The target is a DUF1795 domain-containing protein from Paracoccus, or possibly one domain of it: MSTCRTESFTLTLPDEWADRSMITWVAPPSANYQVLPNLLCSRGELQQGETLDGFVNRQLRGLMAQVRNFDLMSRQNVEFGGRPAVELVFAMTPQSVVLKQRQLFFQADPDGAMVDTVVATAARENFDELASVFESIFQSVSWN

The starting design is a 64-residue minibinder: MLADIFDEAVEEAKERSPGKSPRELAQEILRLFMKEVDRQGYGDDDLAAILIIMQQILQIALKN

Structure prediction before any mutation:
């Protein structure tokens, strides 16, 4: 048996069901924001024998192939709450607004196959003014 | 290209959904997008790109 836990409730789920949770938080509307700044957390899965770096390479290939004007600005090995993580920073234009993202990829269980991703997104023109907010959010991480 | 699928889903949903709320419009866009994603066989290798587009659909749902 596996669990799905929120702040409000807990469910028990079949062990063979995969955790594909997506959680998003959206900033309140503002005249300055053509796109509402947001955080998205999601879960993916390593393929057999795949490393975290390999998983990130696979995601980058998909991004380069599928979104308009993908512009990778940096890729770094970093720490996230003291754990190894991979950070991507990039811009792209999925439709009409140029977006910038900072994505962190990490394994909450280093022996498991699940890859957690935390993604900060804003319009590129707004991203620098929000960078300290996103950094504060990332620095607040604590492990259960 | 997932970006082209998204553009086409947006245009079709606008044509089929005049007078619908932003949430109803976004729901139709999501339906058309995911249908074509499945038909063309996009999968786990494209997950990051799919999630970017799904977040953009949410932005549409949240418009006043």
């Amino acid at each position: 048996m596996s669990t799905c836990r929120t702040e409000s409730f807990t469910l028990t789920l079949p062990d063979e069901w995969a955790d594909r949770s997506m959680i998003t938080w959206v900033a309140p509307p503002s005249a300055n924001y053509q796109v509402l700044p947001n955080l998205l957390c999601s879960r993916g899965e390593l393929q057999q024998g795949e490393t975290l770096d390999g998983f990130v390479n696979r995601q980058l290939r998909g991004l380069m192939a599928q979104v308009r004007n993908f512009d990778l600005m940096s890729r770094q090995n970093v720490e996230f709450g003291g754990r190894p993580a991979v950070e991507l920073v990039f811009a792209m234009t999925p439709q009409s607004v140029v977006l910038k993202q900072r994505q962190l990829f990490f394994q909450a269980d280093p022996d498991g196959a699940m890859v957690d991703t935390v993604v900060a997104t804003a319009a590129r023109e707004n991203f620098d003014e929000l960078a300290s907010v996103f950094e504060s959010i990332f620095q607040s991480v604590s492990w259960n | 290209m997932l970006a082209d699928i998204f553009d086409e889903a947006v245009e079709e949903a606008k044509e089929r959904s005049p007078g619908k709320s932003p949430r109803e419009l976004a729901q139709e866009i999501l339906r058309l997008f995911m249908k074509e994603v499945d038909r063309q066989g996009y999968g786990d290798d494209d997950l990051a790109a799919i999630l970017i587009i799904m977040q953009q659909i949410l932005q549409i749902a949240l418009k006043n």

The site spans a sheet of target strands, bearing Met22, Asn38, Phe90 and Met92, and a helix running through Arg58, Gln59, Leu63 and Gln66. Loops contribute Leu36, Arg68 and Pro94. The binder lays its third helix across this surface, while the start of its first helix meets the target's Gln66 and Arg68.

Every structure and effect described here comes from computational prediction, with nothing measured. Each round mutates the working design, meaning the best so far, and is compared with it.

## Round 1: Positions 2 and 45

Mutating binder leucine 2 to serine and aspartate 45 to tyrosine makes predicted affinity much lower. Leu2, in the first helix, rests against target Gln66, and Asp45, in the loop before the third helix, forms a salt bridge with target Arg58. The variant cannot be placed reliably on the target, and either mutation could be responsible.

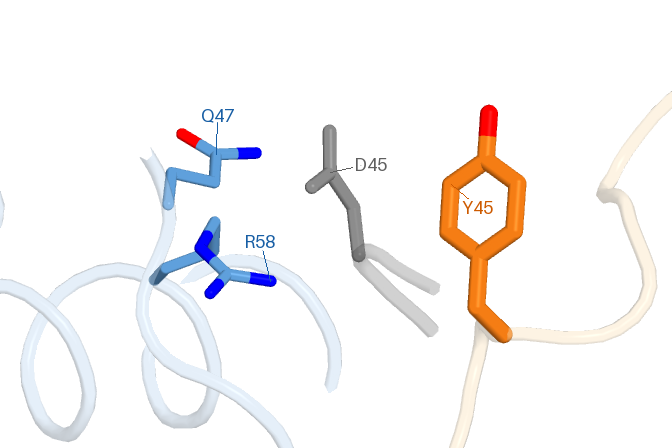
Aspartate 45 to tyrosine, overlaid on the earlier pose near target Gln47 and Arg58, with the old side chain gray, the new one orange and target residues blue. Only one of the repeated predictions is pictured each time, with dashes for its possible hydrogen bonds; the description keeps to bonds found in a majority of the models.

## Round 2: Position 2

Leucine 2 to asparagine, alone, gives a much lower predicted affinity. Besides packing against target Gln66, Leu2 hydrogen-bonds to it through the binder backbone. Asparagine is similar in size but polar, so leucine's nonpolar surface probably matters, though there is no dependable pose to inspect.

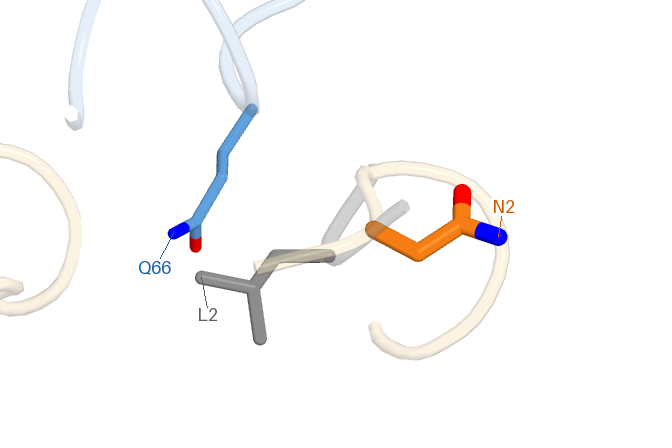
Leucine 2 to asparagine, beside target Gln66.

## Round 3: Position 7

With aspartate 7 to proline, predicted affinity is lower. Asp7 forms a salt bridge from the first helix to target Arg68, which proline only grazes. Binder Met1 also loses its packing against Arg68, and binder Ala49 against target Gln66. The missing charge is a likely cause, and proline, lacking a backbone amide hydrogen, may also distort the helix.

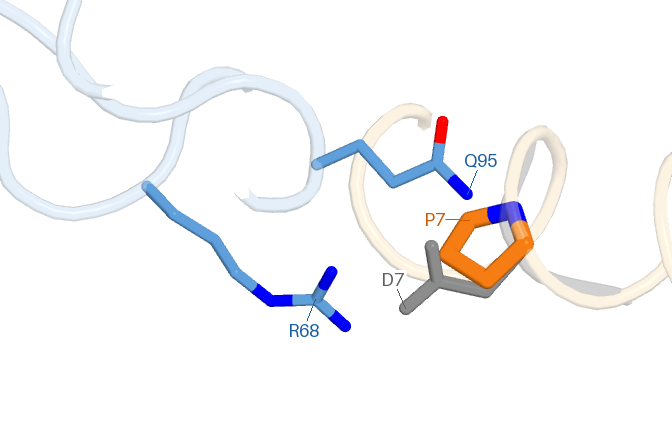
Aspartate 7 to proline, with target Arg68 and Gln95.

## Round 4: Position 2

Leucine 2 to tryptophan sends predicted affinity far lower. Where leucine sat against target Gln66, no trustworthy arrangement emerges. Hydrophobic character alone seems insufficient here, perhaps because the indole ring is too bulky.

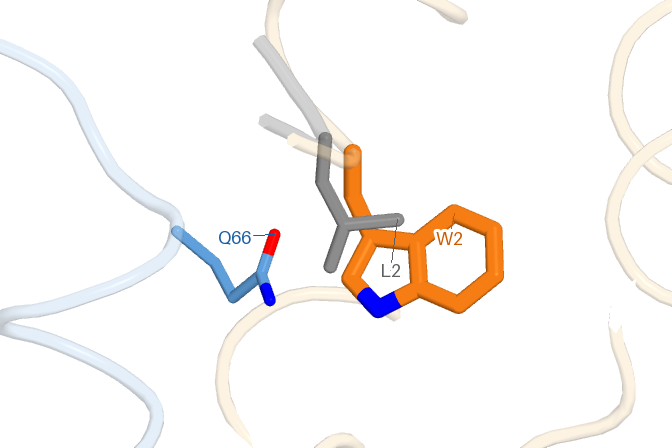
Leucine 2 to tryptophan, next to target Gln66.

## Round 5: Positions 46 and 58

Aspartate 46 to threonine and leucine 58 to lysine together lower predicted affinity. Both positions touch the target only lightly, before and after: loop residue 46 near target Gly62 and Gln66, and third-helix residue 58 near target Thr24.

Larger changes occur elsewhere. Binder Gln55 loses its hydrogen bond to Thr24 and shifts its packing from target Asn38 to Leu40. New contacts, including binder Leu51 against target Ser42, apparently do not compensate.

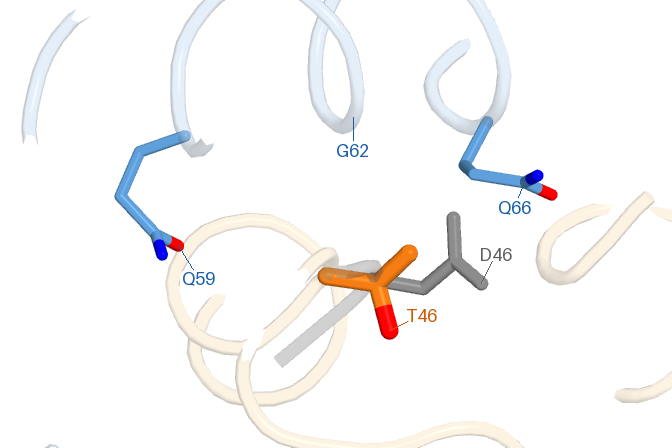
Aspartate 46 to threonine, near target Gln59, Gly62 and Gln66.

## Round 6: Positions 1, 45 and 58

Methionine 1 to alanine, aspartate 45 to tryptophan and leucine 58 to asparagine leave predicted affinity much lower. Met1 normally lies against target Gln66 and Arg68, while Asp45 pairs with target Arg58. Losing that charge pair is a plausible cause, but the mutations are confounded and the variant's placement is uncertain.

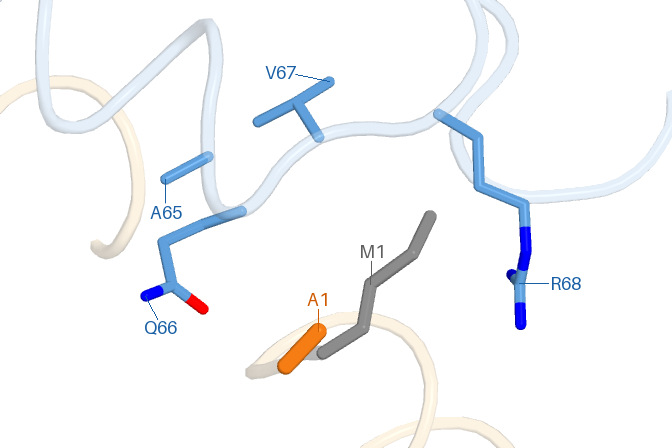
Methionine 1 to alanine, with target Ala65, Gln66, Val67 and Arg68.

## Round 7: Positions 46 and 56

Combining aspartate 46 to threonine with glutamine 56 to methionine yields lower predicted affinity. Thr46 now leans on target Gln66, and Met56, in the third helix, keeps glutamine's contact with target Pro94. However, binder Gln55 loses its hydrogen bonds to target Thr24 and Asn38. Both Thr46 variants disturb Gln55, although neither isolates the threonine. The starting sequence remains the working design.

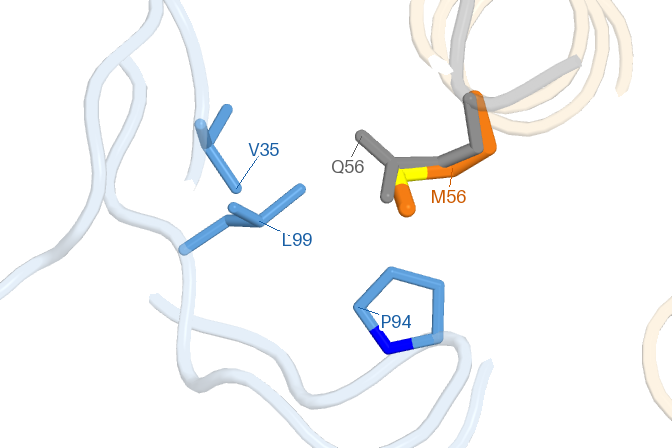
Glutamine 56 to methionine, among target Val35, Pro94 and Leu99.

## Round 8: Position 48

With alanine 48 to glutamine, predicted affinity is higher. Ala48, early in the third helix, contacts target Leu63 and hydrogen-bonds through its backbone to target Gln59. Glutamine keeps these interactions and adds packing against that same Gln59. Its longer side chain probably fills space that alanine leaves open, with an amide tip suited to partly polar surroundings. Gln48 joins the working design.

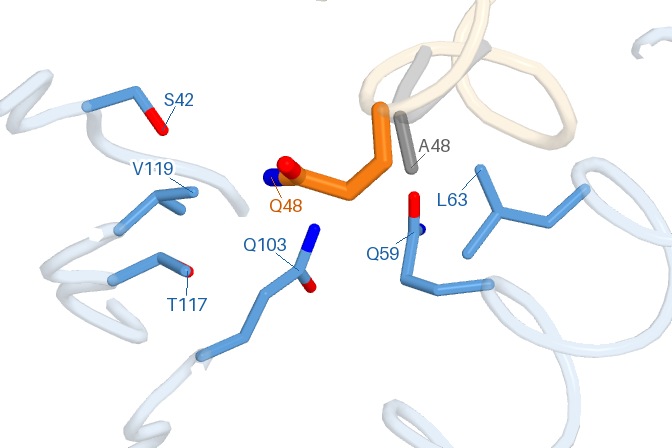
Alanine 48 to glutamine, surrounded by target Ser42, Gln59, Leu63 and Gln103.

## Round 9: Position 49

Alanine 49 to tryptophan makes predicted affinity far lower. The methyl group of Ala49 sits against Gln66 on the target helix, and the variant finds no convincing pose. A large ring may keep the two helices apart, even though the neighbouring position accepts a longer side chain.

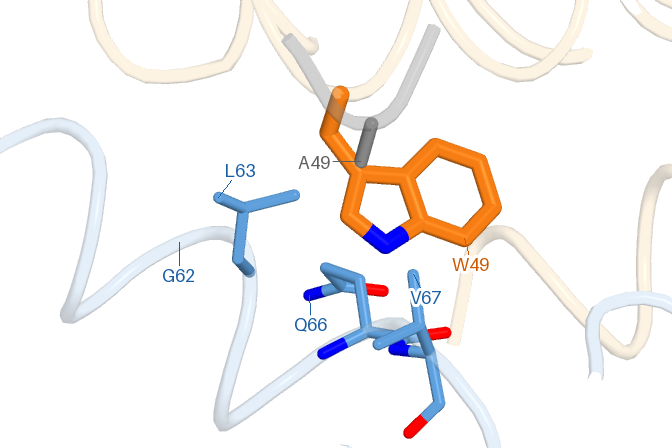
Alanine 49 to tryptophan, facing target Gly62, Leu63, Gln66 and Val67.

## Round 10: Positions 44, 59 and 63

The binder takes aspartate 44 to tyrosine, glutamine 59 to tyrosine and lysine 63 to serine, and predicted affinity is much lower. In the working design, Asp44 forms a salt bridge with target Arg20. At the other end of the third helix, binder Gln59 hydrogen-bonds to the target backbone at Leu36, and Lys63 does so at Tyr33 and Gln34. Polar contacts at both ends are thus at risk, but without a reliable structure their fate is unknown.

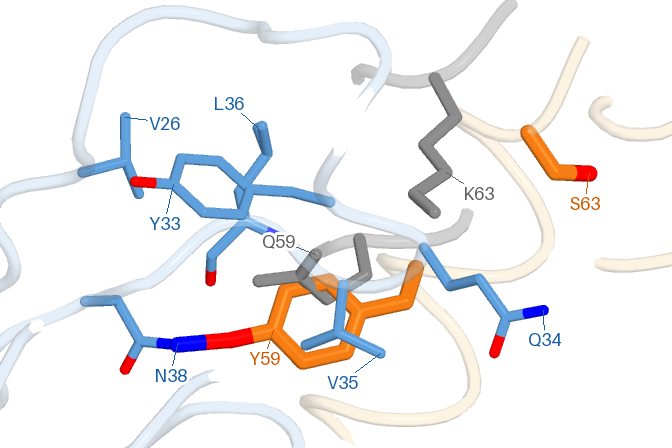
Glutamine 59 to tyrosine and lysine 63 to serine, near target Tyr33, Gln34, Val35 and Leu36.

## Round 11: Position 2

Changing leucine 2 to phenylalanine lowers predicted affinity. Phenylalanine retains the contacts with target Gln66 and adds a hydrogen bond between their backbones. Elsewhere, binder Tyr42 loses its packing on Gln66, binder Leu62 its packing on target Leu36, and binder Asp44 its salt bridge to target Arg20. The ring may fit locally at the price of shifting the whole binder.

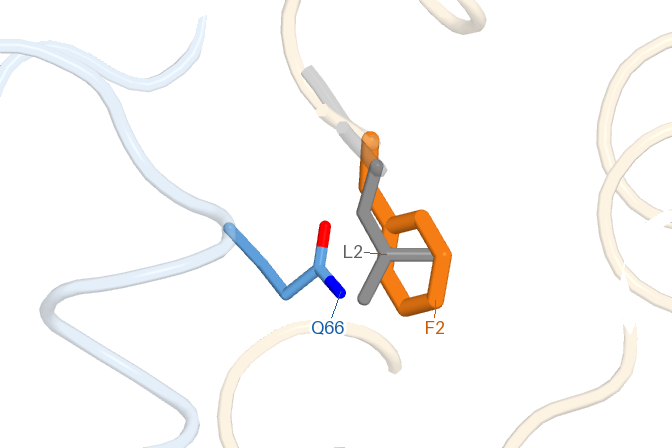
Leucine 2 to phenylalanine, alongside target Gln66.

## Round 12: Positions 45 and 62

Aspartate 45 to tyrosine with leucine 62 to tyrosine results in much lower predicted affinity. The pair removes the charge facing target Arg58 and enlarges a side chain nestled against target Val26 and Leu36. The modelled complex is too uncertain to read. Every aromatic replacement of Asp45 has fared badly, but always alongside other mutations.

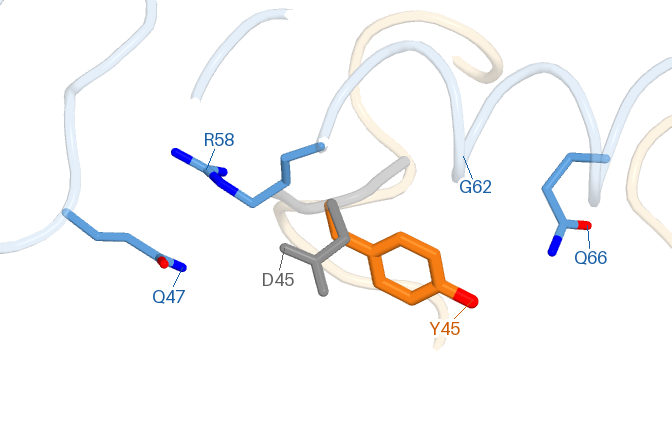
Aspartate 45 to tyrosine, with target Gln47, Arg58, Gly62 and Gln66.

## Round 13: Position 49

After alanine 49 to leucine, predicted affinity is far lower. Leucine keeps the contact with target Gln66 and also reaches Leu63, Val67 and Met92. Yet binder Asp44 and Gln48 lose their backbone hydrogen bonds to target Gln59. Together with the tryptophan result, this suggests that bulk at position 49 props the binder away from the target helix, so extra local packing can be misleading.

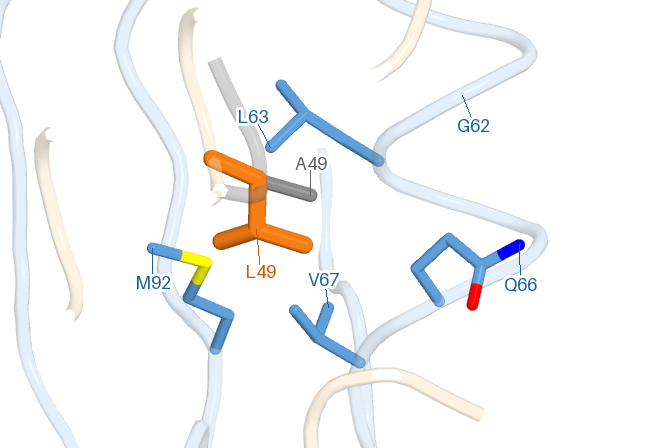
Alanine 49 to leucine, among target Leu63, Gln66, Val67 and Met92.

## Round 14: Position 2

Leucine 2 to asparagine, now in the presence of Gln48, again gives much lower predicted affinity. As before, replacing the leucine that meets target Gln66 leaves the binder without a credible position. The gain at residue 48 does not offset this loss.

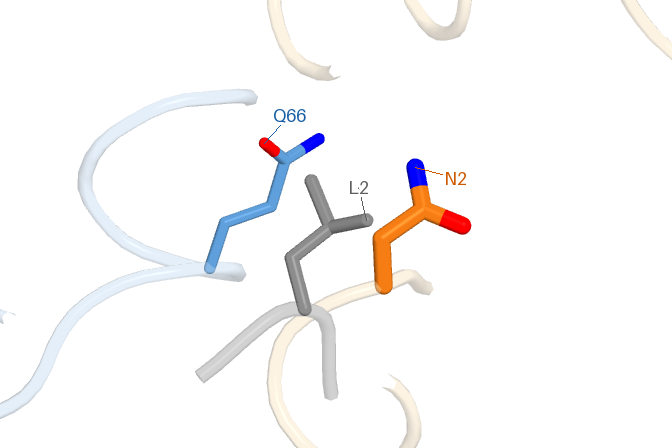
Leucine 2 to asparagine, shown with target Gln66.

## Round 15: Position 6

Phenylalanine 6 to glutamate brings lower predicted affinity. From the first helix, both side chains lie against target Gln95, and glutamate adds a hydrogen bond to it, as does binder Asp7. The contacts do not explain the decline. One possibility is repulsion from placing another negative charge near binder Asp4 and Asp7.

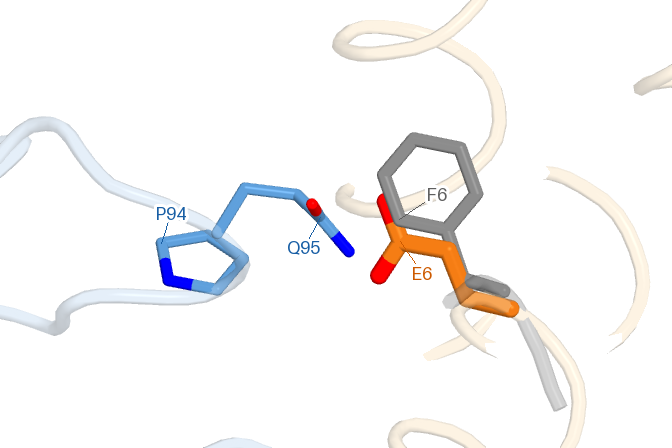
Phenylalanine 6 to glutamate, beside target Pro94 and Gln95.

## Round 16: Positions 1 and 53

Methionine 1 to threonine and isoleucine 53 to tyrosine give higher predicted affinity. Thr1 gives up methionine's packing on target Gln66 and Arg68 and merely brushes the surface. Ile53, in the third helix, had no consistent target contact, whereas Tyr53 lies against target Val67 and Pro94 and hydrogen-bonds to the Arg68 backbone. Binder Gln48 also gains a hydrogen bond to target Ser42, and binder Ala49 meets target Leu63.

A ring tipped with a hydroxyl plausibly suits this mix of nonpolar side chains and available backbone, though neither mutation is tested alone. Both are carried forward.

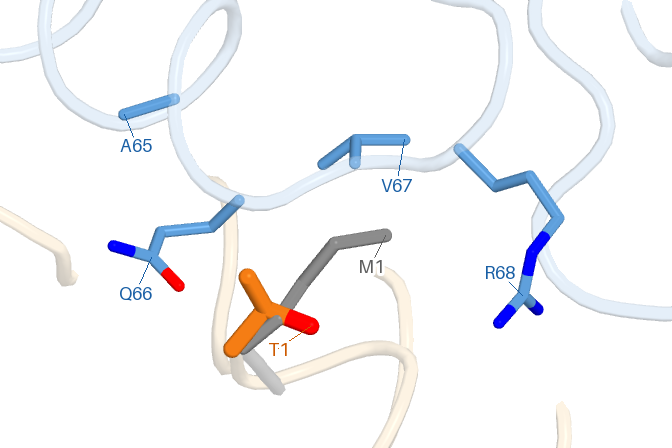
Methionine 1 to threonine, near target Ala65, Gln66, Val67 and Arg68.

## Round 17: Positions 49 and 53

Pairing alanine 49 to tryptophan with tyrosine 53 to valine drives predicted affinity far lower. No pose is dependable. Tryptophan probably crowds target Leu63 and Gln66, while valine lacks the hydroxyl that reaches the target's Arg68 backbone. Because Trp49 was already very damaging alone, this round says little about valine.

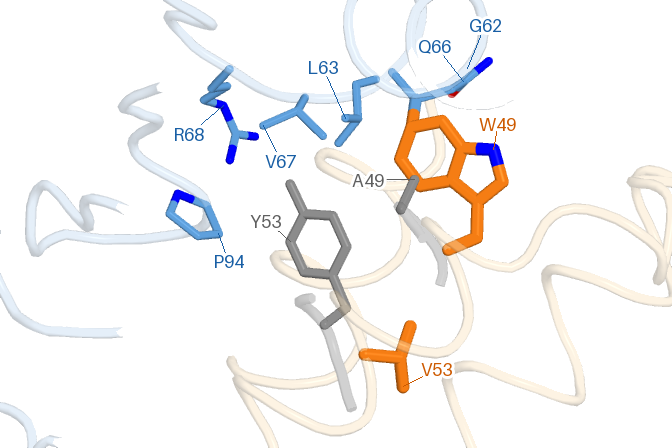
Alanine 49 to tryptophan and tyrosine 53 to valine, with target Leu63, Gln66, Val67, Arg68 and Pro94.

## Round 18: Positions 30, 38 and 54

With leucine 30 to tyrosine, aspartate 38 to valine and methionine 54 to leucine, predicted affinity is higher. Positions 30 and 38, in the second helix, make no sustained target contact in either form. In the third helix, Leu54 only skims target Met22, which methionine packed against.

The gains appear elsewhere: binder Gln48 hydrogen-bonds to target Gln103, and binder Tyr53 to the backbone of target Gln66. The mutations may subtly reseat the binder, but none can be credited individually. All three are kept.

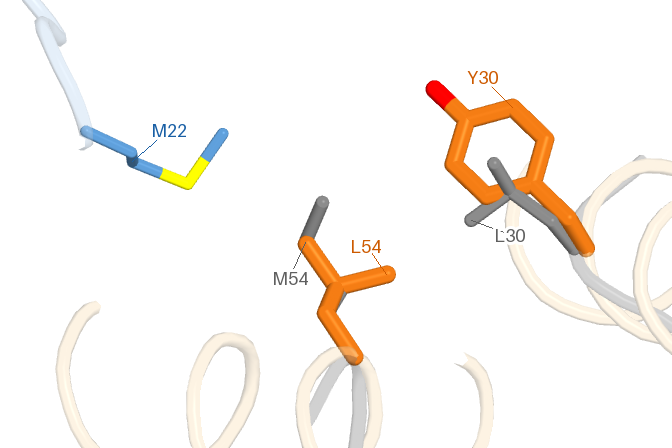
Methionine 54 to leucine and leucine 30 to tyrosine, with target Met22.

## What the predictions favor

The best design overall combines the mutations of rounds 8, 16 and 18, and its predicted affinity is much higher than at the start, with a confidently modelled interface.

Its sequence is: TLADIFDEAVEEAKERSPGKSPRELAQEIYRLFMKEVVRQGYGDDDLQAILIYLQQILQIALKN

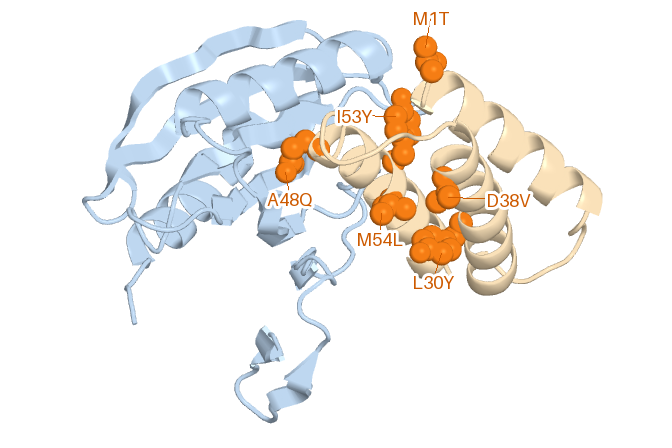
The final complex, with the target pale blue, the binder pale orange and side chains that differ from the start as orange spheres.

The predictions favor a third helix seated closely on the target. Position 48 suits glutamine, which packs against target Gln59, Leu63 and Phe105 and hydrogen-bonds to Ser42 and Gln103. Position 49 does best as a small alanine. Tyrosine at 53 combines packing with bonds to the target backbone, although its benefit is seen only together with Thr1. Binder Ile52, against target Phe90 and Met92, and binder Gln55, bonded to target Asn38 and Gln101, look central but are never mutated. Binder Gln59 and Leu62 extend the interface to target Leu36.

In the first helix, the predictions favor leucine at position 2 against target Gln66, and phenylalanine over glutamate at 6. Binder aspartates complement the target's arginines: Asp4 and Asp7 meet Arg68, Asp44 meets Arg20, and Asp45 meets Arg58. The changes to avoid, on these predictions, are bulk at 49, polar or aromatic replacements at 2 and proline at 7. With less certainty, since they come only in combinations, the same goes for aromatic residues at 44 or 45 and threonine at 46.